The nanobody covered a patch of β-strands and adjoining loops on an (S)-ureidoglycine aminohydrolase cupin domain-containing protein, a surface where aromatic side chains lay beside backbone groups available for hydrogen bonding. All structures and statements about binding here came from computation, and none from experiment.

The target sequence was: MVARRTRSQVQVQASSAKAAMKIVVQRNPAEDVLKAKGVRSWPTWGCGVSKFPWTYQENETCYVLEGDVIVTPNGGEPVQIKAGDMATFPAGMSCTWDVKAPINKHYNFH

The starting nanobody, a 113-residue VHH, was: QVQLVESGGGLVQPGRSLRLSCAASGYISSDYMVAWYRQAPGKQRELVASIVGVDKTHYADSVKGRFTISRDNGKNTVYLQMNSLKPEDTAVYYCNVPGLGYWGQGTQVTVSS

Here is the predicted structure of the unmutated complex.
């Protein structure tokens, strides 16, 4: 009984470790969406071609002005985000940023 | 668990320089980004400078050409050299390792005549 439950819990935990927090992407949102959120008044950030880990302490919504990045949540599937995309990253998510072309984006923590 | 301690802030006149240090209590791989943020009273925290490795840097437009971020992996320390300081640079400056979620307590920089 205990041994089967313990092995079953390990298998369930291993399966659950493949589940990842999700990045929400809106491709090429219309300008009225950007205006309603005030996106173009947010601060900007960018970097050149590079690869680095990142952990979100807050939710972040960004709108990519230039560039191309692949963001891979730990245990999850890679997500491509590029110029014209708006993405929301949930607080608590750990990931790897793989910047393929120099990126510049508006960002807002929430 | 790694701790970050910022130092080097102070009160200076416009046009002067300060050098901030961010000392980590343990090893942080050079693959991790280290960033300086600042927050003035009543404002949102903003990114000032970031570094990945030893030479992949980014600066906010408001500080480009005046501030330089650098990293000494042998001392587990990241620096922010702030030249030609302006009153609008007045803020609490924080270092952060975004990949690990580590933040320091901050160091005050006040630029006033």
């Amino acid at each position: 009984m205990v041994a089967r439950r313990t092995r079953s819990q390990v298998q369930v935990q291993a399966s659950s470790a493949k589940a990842a927090m999700k990045i929400v992407v809106q491709r090429n949102p219309a300008e009225d969406v950007l205006k309603a959120k005030g996106v173009r008044s947010w601060p900007t950030w960018g970097c050149g071609v590079s690869k680095f880990p990142w952990t979100y302490q807050e939710n972040e919504t960004c709108y990519v002005l230039e560039g191309d990045v692949i963001v891979t949540p730990n245990g999850g599937e890679p997500v491509q985000i590029k110029a014209g995309d708006m993405a929301t990253f949930p607080a608590g998510m750990s990931c790897t940023w793989d910047v393929k072309a120099p990126i510049n984006k508006h960002y807002n923590f929430h | 668990q790694v701790q970050l301690v910022e130092s080097g802030g102070g009160l200076v006149q416009p046009g002067r320089s300060l050098r901030l240090s961010c000392a980590a209590s343990g090893y942080i791989s050079s693959d991790y980004m280290v960033a300086w943020y600042r927050q003035a009273p009543g404002k949102q925290r903003e990114l000032v400078a970031s570094i990945v490795g030893v030479d992949k840097t980014h600066y906010a437009d408001s500080v480009k050409g005046r501030f330089t971020i650098s990293r000494d992996n042998g001392k587990n320390t990241v620096y922010l050299q702030m030249n030609s300081l302006k009153p609008e640079d007045t803020a609490v400056y924080y270092c952060n390792v975004p990949g690990l979620g580590y933040w320091g307590q901050g160091t005050q920089v006040t630029v006033s005549s």

Residues were numbered sequentially along each chain, without an antibody numbering scheme. In the starting model, the binder's CDR1 lay against target Trp45 and the stretch from Phe52 to Trp54, while CDR2 met Trp45, Gly46 and Phe52. CDR3 touched target Trp54 and hydrogen bonded to Thr55, and framework Leu47 reached target Trp45 and Tyr107. Each mutant was built on, and compared with, the best design so far.

The first mutation, V52W, replaced a CDR2 valine that rested against target Phe52. The mutant was predicted to bind much more weakly. It could not be placed reliably on the target, perhaps because the indole was too large for the space beside the phenyl ring.

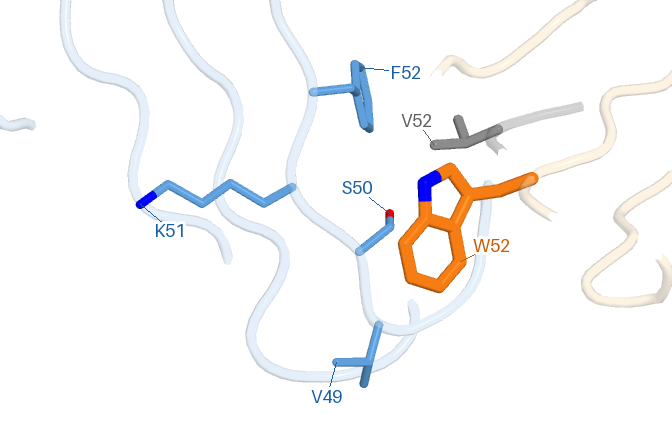
V52W is shown with target Val49, Ser50, Lys51 and Phe52, with the old side chain in gray, the new one in orange and the target's residues in blue. These views use one predicted model apiece and draw its polar contacts as dashes; some don't hold up in repeat predictions, and the text doesn't count them.

S50A removed the hydroxyl from a CDR2 serine that only grazed target Trp45. Predicted binding was far weaker, and no dependable binding mode emerged. So light a contact hardly explained the loss, although the position may have needed a polar group.

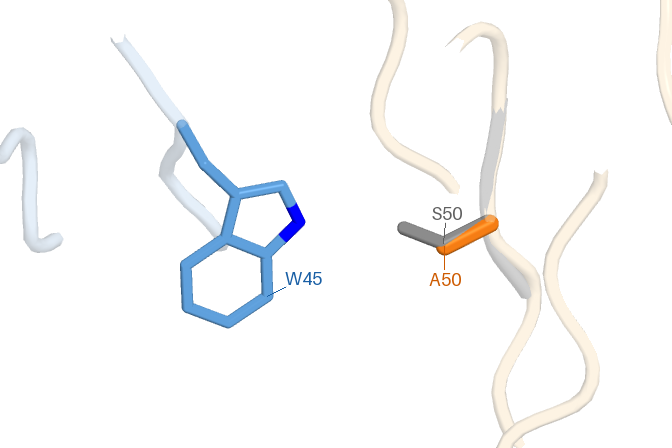
S50A is overlaid on the earlier design's pose beside target Trp45.

In CDR1, Y32D exchanged a tyrosine lying against target Pro53 for an aspartate. Predicted binding was essentially unchanged. Asp32 still touched the proline. Binder Pro98 lost its contacts with target Trp54 and Thr55, while binder Asn96 reached Trp54 and Gln57 and binder Leu47 settled against Tyr107. These shifts may have cancelled out, and the tyrosine was retained.

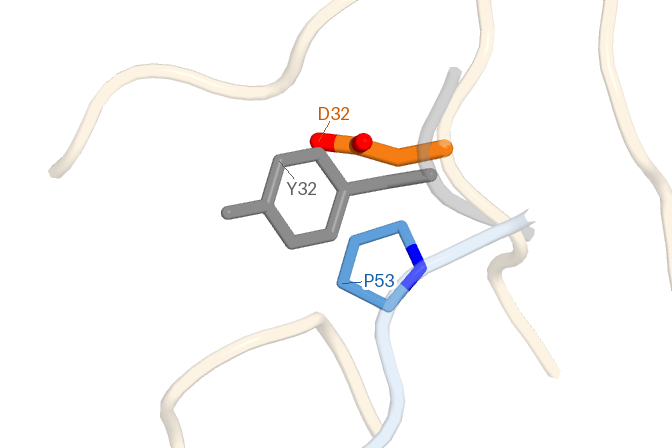
Y32D is shown next to target Pro53.

V52I added a methylene group to the binder valine that faced target Phe52. This mutant was predicted to bind more tightly. Ile52 met the same ring, and probably filled the space beside it more completely without the bulk of tryptophan. The mutant became the best design so far.

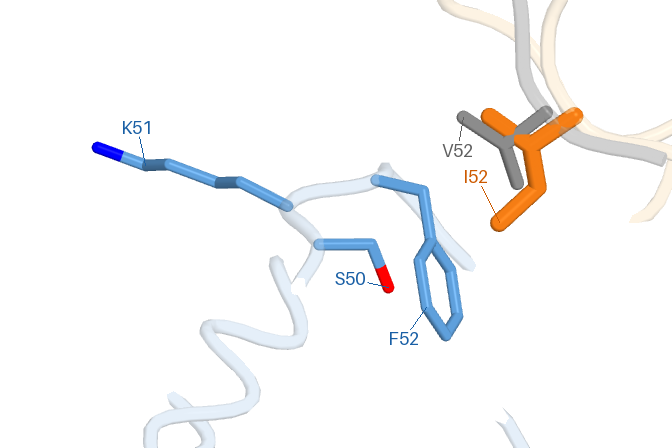
V52I is shown with target Ser50, Lys51 and Phe52.

S50N put an amide in place of the binder serine that brushed target Trp45. Predicted binding was much stronger. Asn50 hydrogen bonded to the backbone of target Gly46, plausibly because it offered a polar group with more reach than serine. Binder Met33 traded target Trp54 for Cys47, and binder His58 left Trp45. In the framework, Tyr37 came against target Tyr107, and the Arg45 backbone hydrogen bonded to that same residue. The new bond may thus have helped reseat the wider interface. Asn50 was carried forward with Ile52.

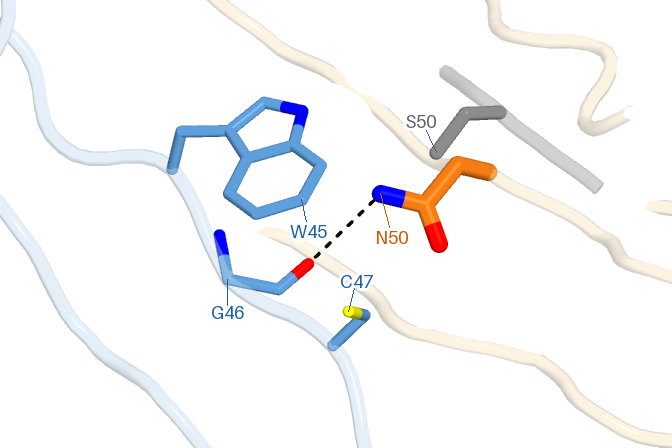
S50N is shown with target Trp45, Gly46 and Cys47.

Y32M and G101Q together altered the binder tyrosine on target Pro53 and a CDR3 glycine whose backbone hydrogen bonded to target Gln57. The pair was predicted to bind far worse, and its placement was uncertain. Either losing the ring or crowding the CDR3 backbone could have been responsible.

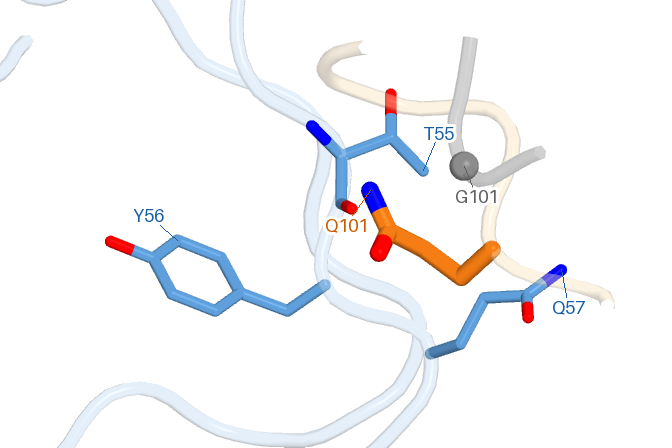
G101Q is superimposed on the earlier design's pose near target Thr55, Tyr56 and Gln57.

D31E lengthened a CDR1 aspartate that skimmed target Lys51, Phe52 and Pro53. The mutant was predicted to bind about as well as before. Glu31 made the same faint contacts, as might be expected of a peripheral residue that kept its charge. Framework contacts from Tyr37 to target Tyr107 and Phe109, and from Glu46 to target Pro43, disappeared without evident cost. The mutation was not kept.

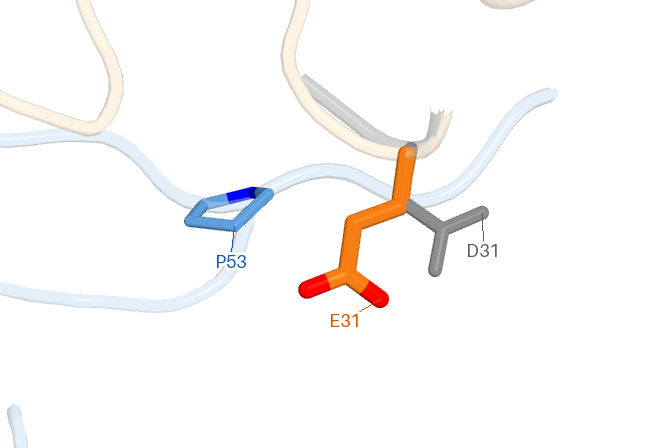
D31E is shown beside target Pro53.

The next mutant combined M33P, at the CDR1 methionine nestled among target Trp45, Cys47 and Phe52, with K56N, at a CDR2 lysine just reaching target Val49. Predicted binding was much weaker, with no trustworthy model of the complex. Proline could have shortened the hydrophobic reach and strained the backbone, but its effect could not be separated from that of Asn56.

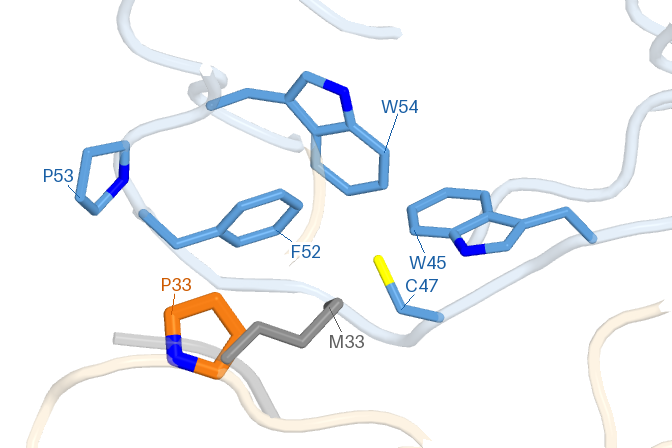
M33P is laid over the earlier design's pose with target Trp45, Cys47, Phe52, Pro53 and Trp54.

M33I changed only that methionine, placing a branched side chain opposite target Trp45, Cys47 and Phe52. It was predicted to bind far more weakly. Ile33 lost those partners and touched target Trp54 instead. Hydrophobicity alone was apparently insufficient, and the site seemed to need methionine's length and flexibility.

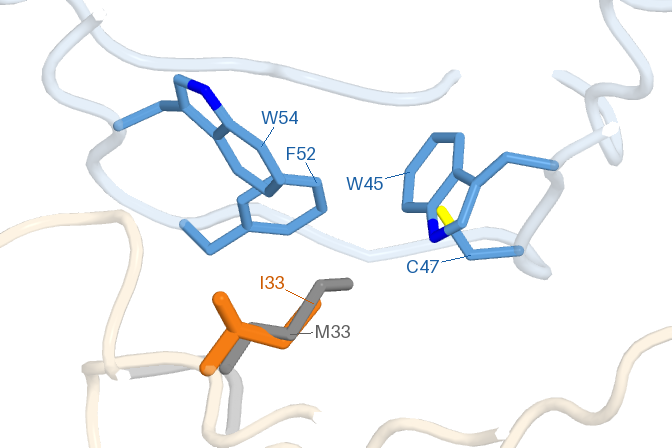
M33I is shown with target Trp45, Cys47, Phe52 and Trp54.

N50S and G101L changed the binder asparagine bonded to target Gly46 and the glycine bonded to target Gln57. This mutant was predicted to bind much worse. Leu101 lay against target Thr55 and Gln57 without the glycine's hydrogen bond, and Ser50 again only brushed Trp45. Binder Met33 swung from Cys47 back to Trp54, and binder Tyr37 and Arg45 let go of Tyr107. This largely reversed the contact changes seen with S50N, which implicated the serine, although the leucine may have contributed.

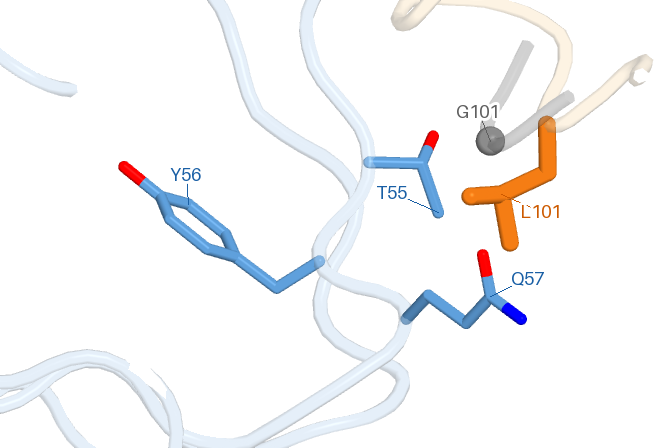
G101L is shown with target Thr55, Tyr56 and Gln57.

G99A and L100M altered neighboring CDR3 residues. Gly99 had hydrogen bonded through its backbone to target Pro53 and Thr55, whereas Leu100 scarcely reached Thr55. Predicted binding was stronger. Ala99 kept the bond to Thr55 and exchanged the one to Pro53 for a nonpolar contact with that residue. Met100 lightly touched Thr55 and Gln57, and binder His58 lost its hydrogen bond to target Gly46. A methyl group against the proline was a plausible source of the gain, but neither mutation was tested alone. Both entered the best design so far.

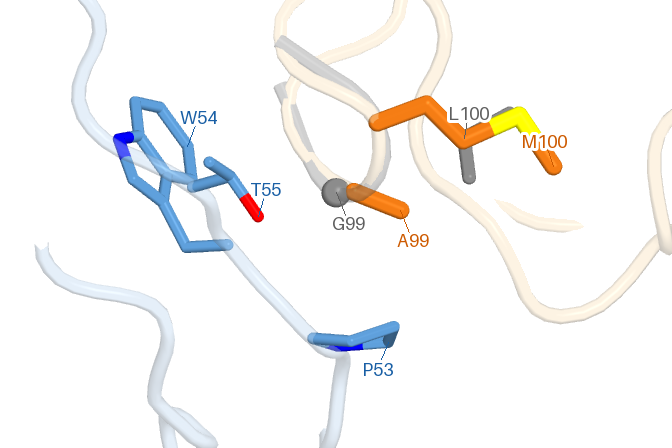
G99A and L100M are shown with target Pro53, Trp54 and Thr55.

Y32D was then made in this background, again replacing the tyrosine on target Pro53. The mutant was predicted to bind far more weakly and had no well-defined position on the target. The adjusted interface may have lost the freedom to rearrange as it had earlier, so a mutation tolerated in one design was not necessarily tolerated in its descendants.

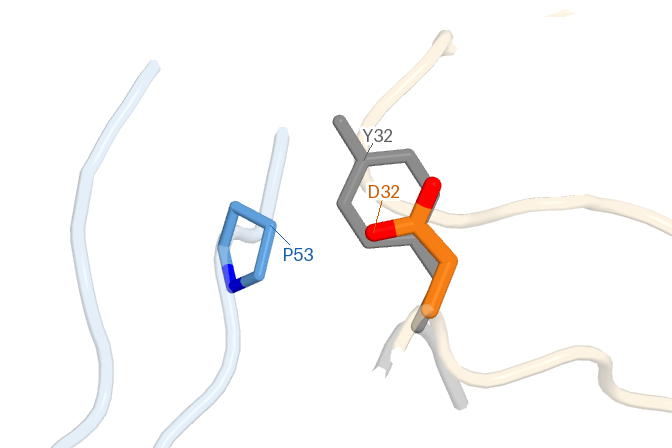
Y32D is shown against target Pro53.

K56G removed the CDR2 lysine side chain at the fringe of target Val49 and Ser50. Predicted binding was much weaker. Gly56 made no persistent contact, binder Tyr37 lost target Phe109, and binder Gly101 lost its bond to target Gln57. The lysine's slight contacts did not account for this, but glycine may have loosened the loop.

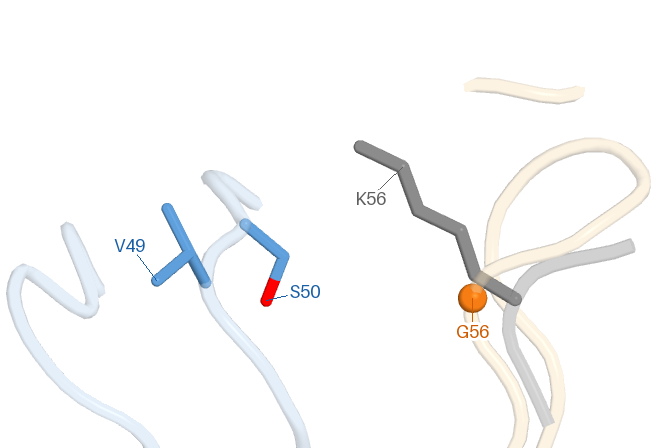
K56G is shown with target Val49 and Ser50.

N50V substituted a nonpolar side chain for the binder amide bonded to target Gly46. It was predicted to bind far worse, and the complex could not be modelled with confidence. Valine's side chain, like alanine's, could not hydrogen bond, supporting the inference that this position needed a polar group.

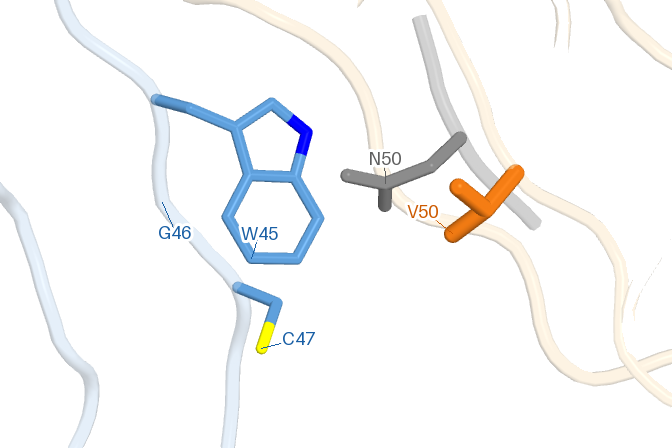
N50V is shown with target Trp45, Gly46 and Cys47.

A99R introduced a long, charged side chain at the binder alanine that touched target Pro53 and bonded to Thr55. Predicted binding was far weaker, and the mutant found no convincing pose. There was probably too little room for arginine where the two backbones ran close together.

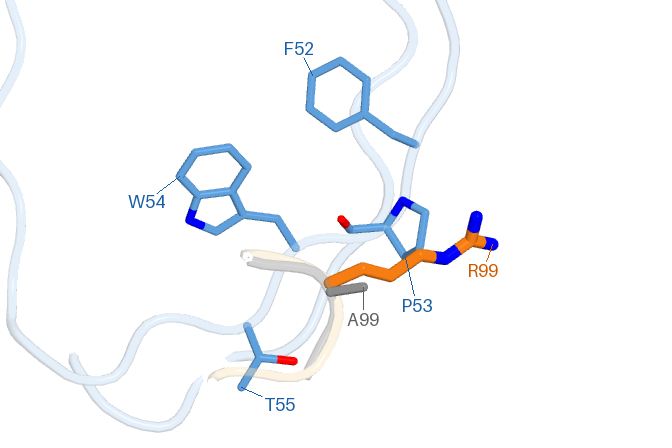
A99R is overlaid on the earlier design's pose with target Phe52, Pro53, Trp54 and Thr55.

I52A shortened the binder isoleucine resting on target Phe52. The mutant was predicted to bind much more weakly, leaving its orientation unresolved. The series suggested a size optimum, with alanine too small, valine adequate, isoleucine better and tryptophan too large.

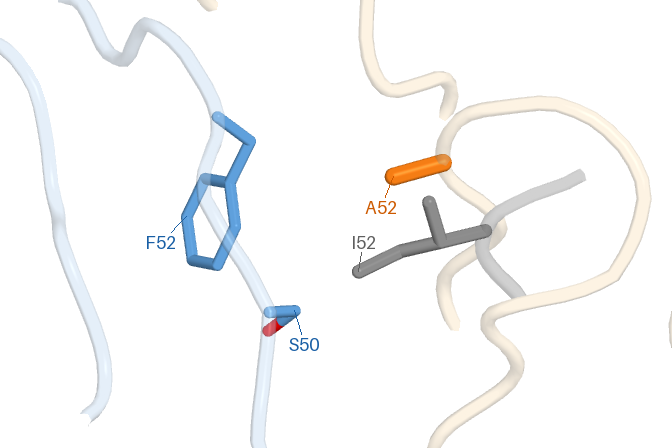
I52A is shown with target Ser50 and Phe52.

Y32R placed a positive charge where the binder tyrosine met target Pro53. It was predicted to bind much worse, and no reliable complex was obtained. A flexible, charged chain was presumably a poor substitute for a flat ring against proline.

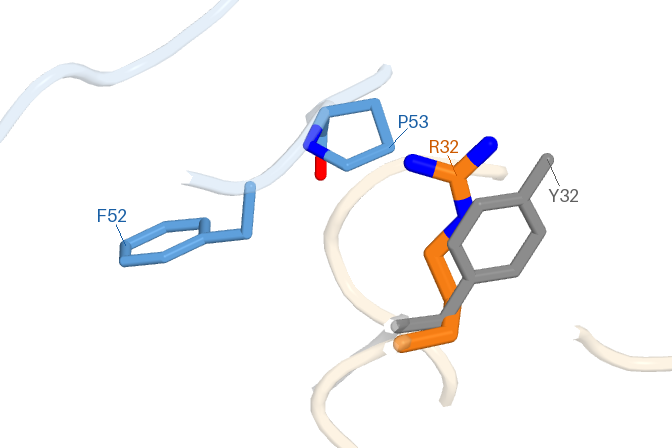
Y32R is superimposed on the earlier design's pose beside target Phe52 and Pro53.

Y32I offered target Pro53 an aliphatic side chain in place of that same ring. Predicted binding was far weaker. Ile32 still touched the proline, and binder His58 regained its bond to target Gly46, so the contacts did not explain the loss. Aromatic rings often stack well on proline, and isoleucine may have been unable to reproduce that fit.

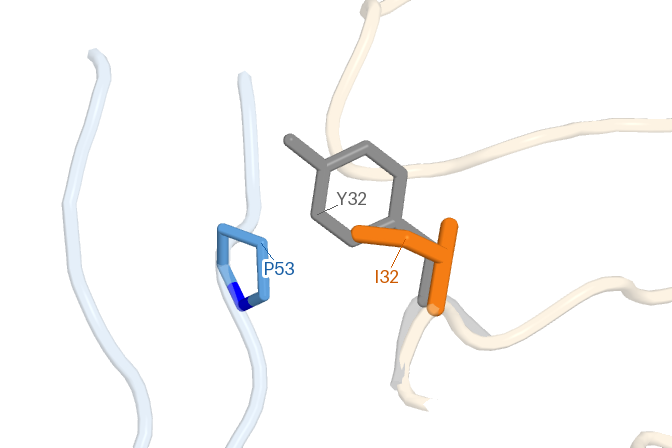
Y32I is shown next to target Pro53.

M33F and A99I enlarged both the binder methionine facing target Trp45, Cys47 and Phe52 and the alanine beside target Pro53 and Thr55. The mutant was predicted to bind far more weakly. Phe33 kept Trp45 and Phe52 but exchanged Cys47 for Trp54, while Ile99 touched Pro53 and Trp54 and lacked the bond to Thr55. Binder His58 bonded to target Gly46 again, but binder Tyr37 lost Tyr107 and Phe109, and binder Arg45 lost its bond to Tyr107. Added bulk at either position may have tilted the framework away.

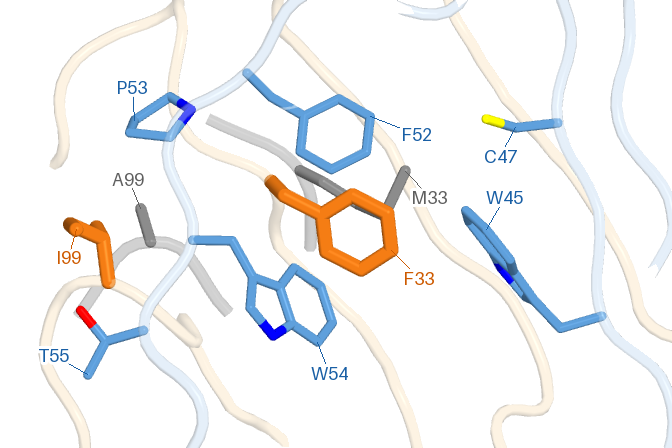
M33F and A99I are shown with target Trp45, Cys47, Phe52, Pro53, Trp54 and Thr55.

The best design overall carried S50N, V52I, G99A and L100M. It was predicted to bind much more tightly than the starting nanobody, with a confidently modelled interface.

Its sequence was: QVQLVESGGGLVQPGRSLRLSCAASGYISSDYMVAWYRQAPGKQRELVANIIGVDKTHYADSVKGRFTISRDNGKNTVYLQMNSLKPEDTAVYYCNVPAMGYWGQGTQVTVSS

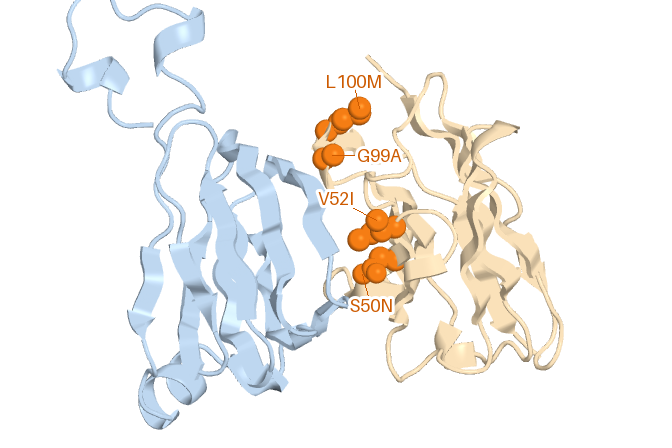
The whole final complex is shown with the target in pale blue, the binder in pale orange and the side chains that differ from the start as orange spheres.

Against this target, the predictions favored closely fitted hydrophobic side chains together with hydrogen bonds involving the backbone. The preferred binder had an aromatic Tyr32 on target Pro53, a flexible Met33 among target Trp45, Cys47 and Phe52, and a medium-sized Ile52 against target Phe52. At binder position 50, asparagine supplied a polar group able to reach the backbone of target Gly46. In CDR3, the favored arrangement had Pro98 on target Trp54, a small Ala99 beside target Pro53 and Gly101 at target Gln57, leaving the binder's backbone free to bond with Thr55 and Gln57. Ala99 was supported only in combination with Met100, and Gly101 was replaced only in double mutants.

The framework completed the modelled interface, although it was never mutated. Binder Tyr37, Arg45 and Leu47 engaged the target's aromatic Trp45, Tyr107 and Phe109, and binder Arg45 formed a salt bridge with target Glu58. Within the binder's loops, the predictions argued against replacing Tyr32 or Met33, a nonpolar residue at 50, a very small or very large one at 52, glycine at 56 and bulk at 99.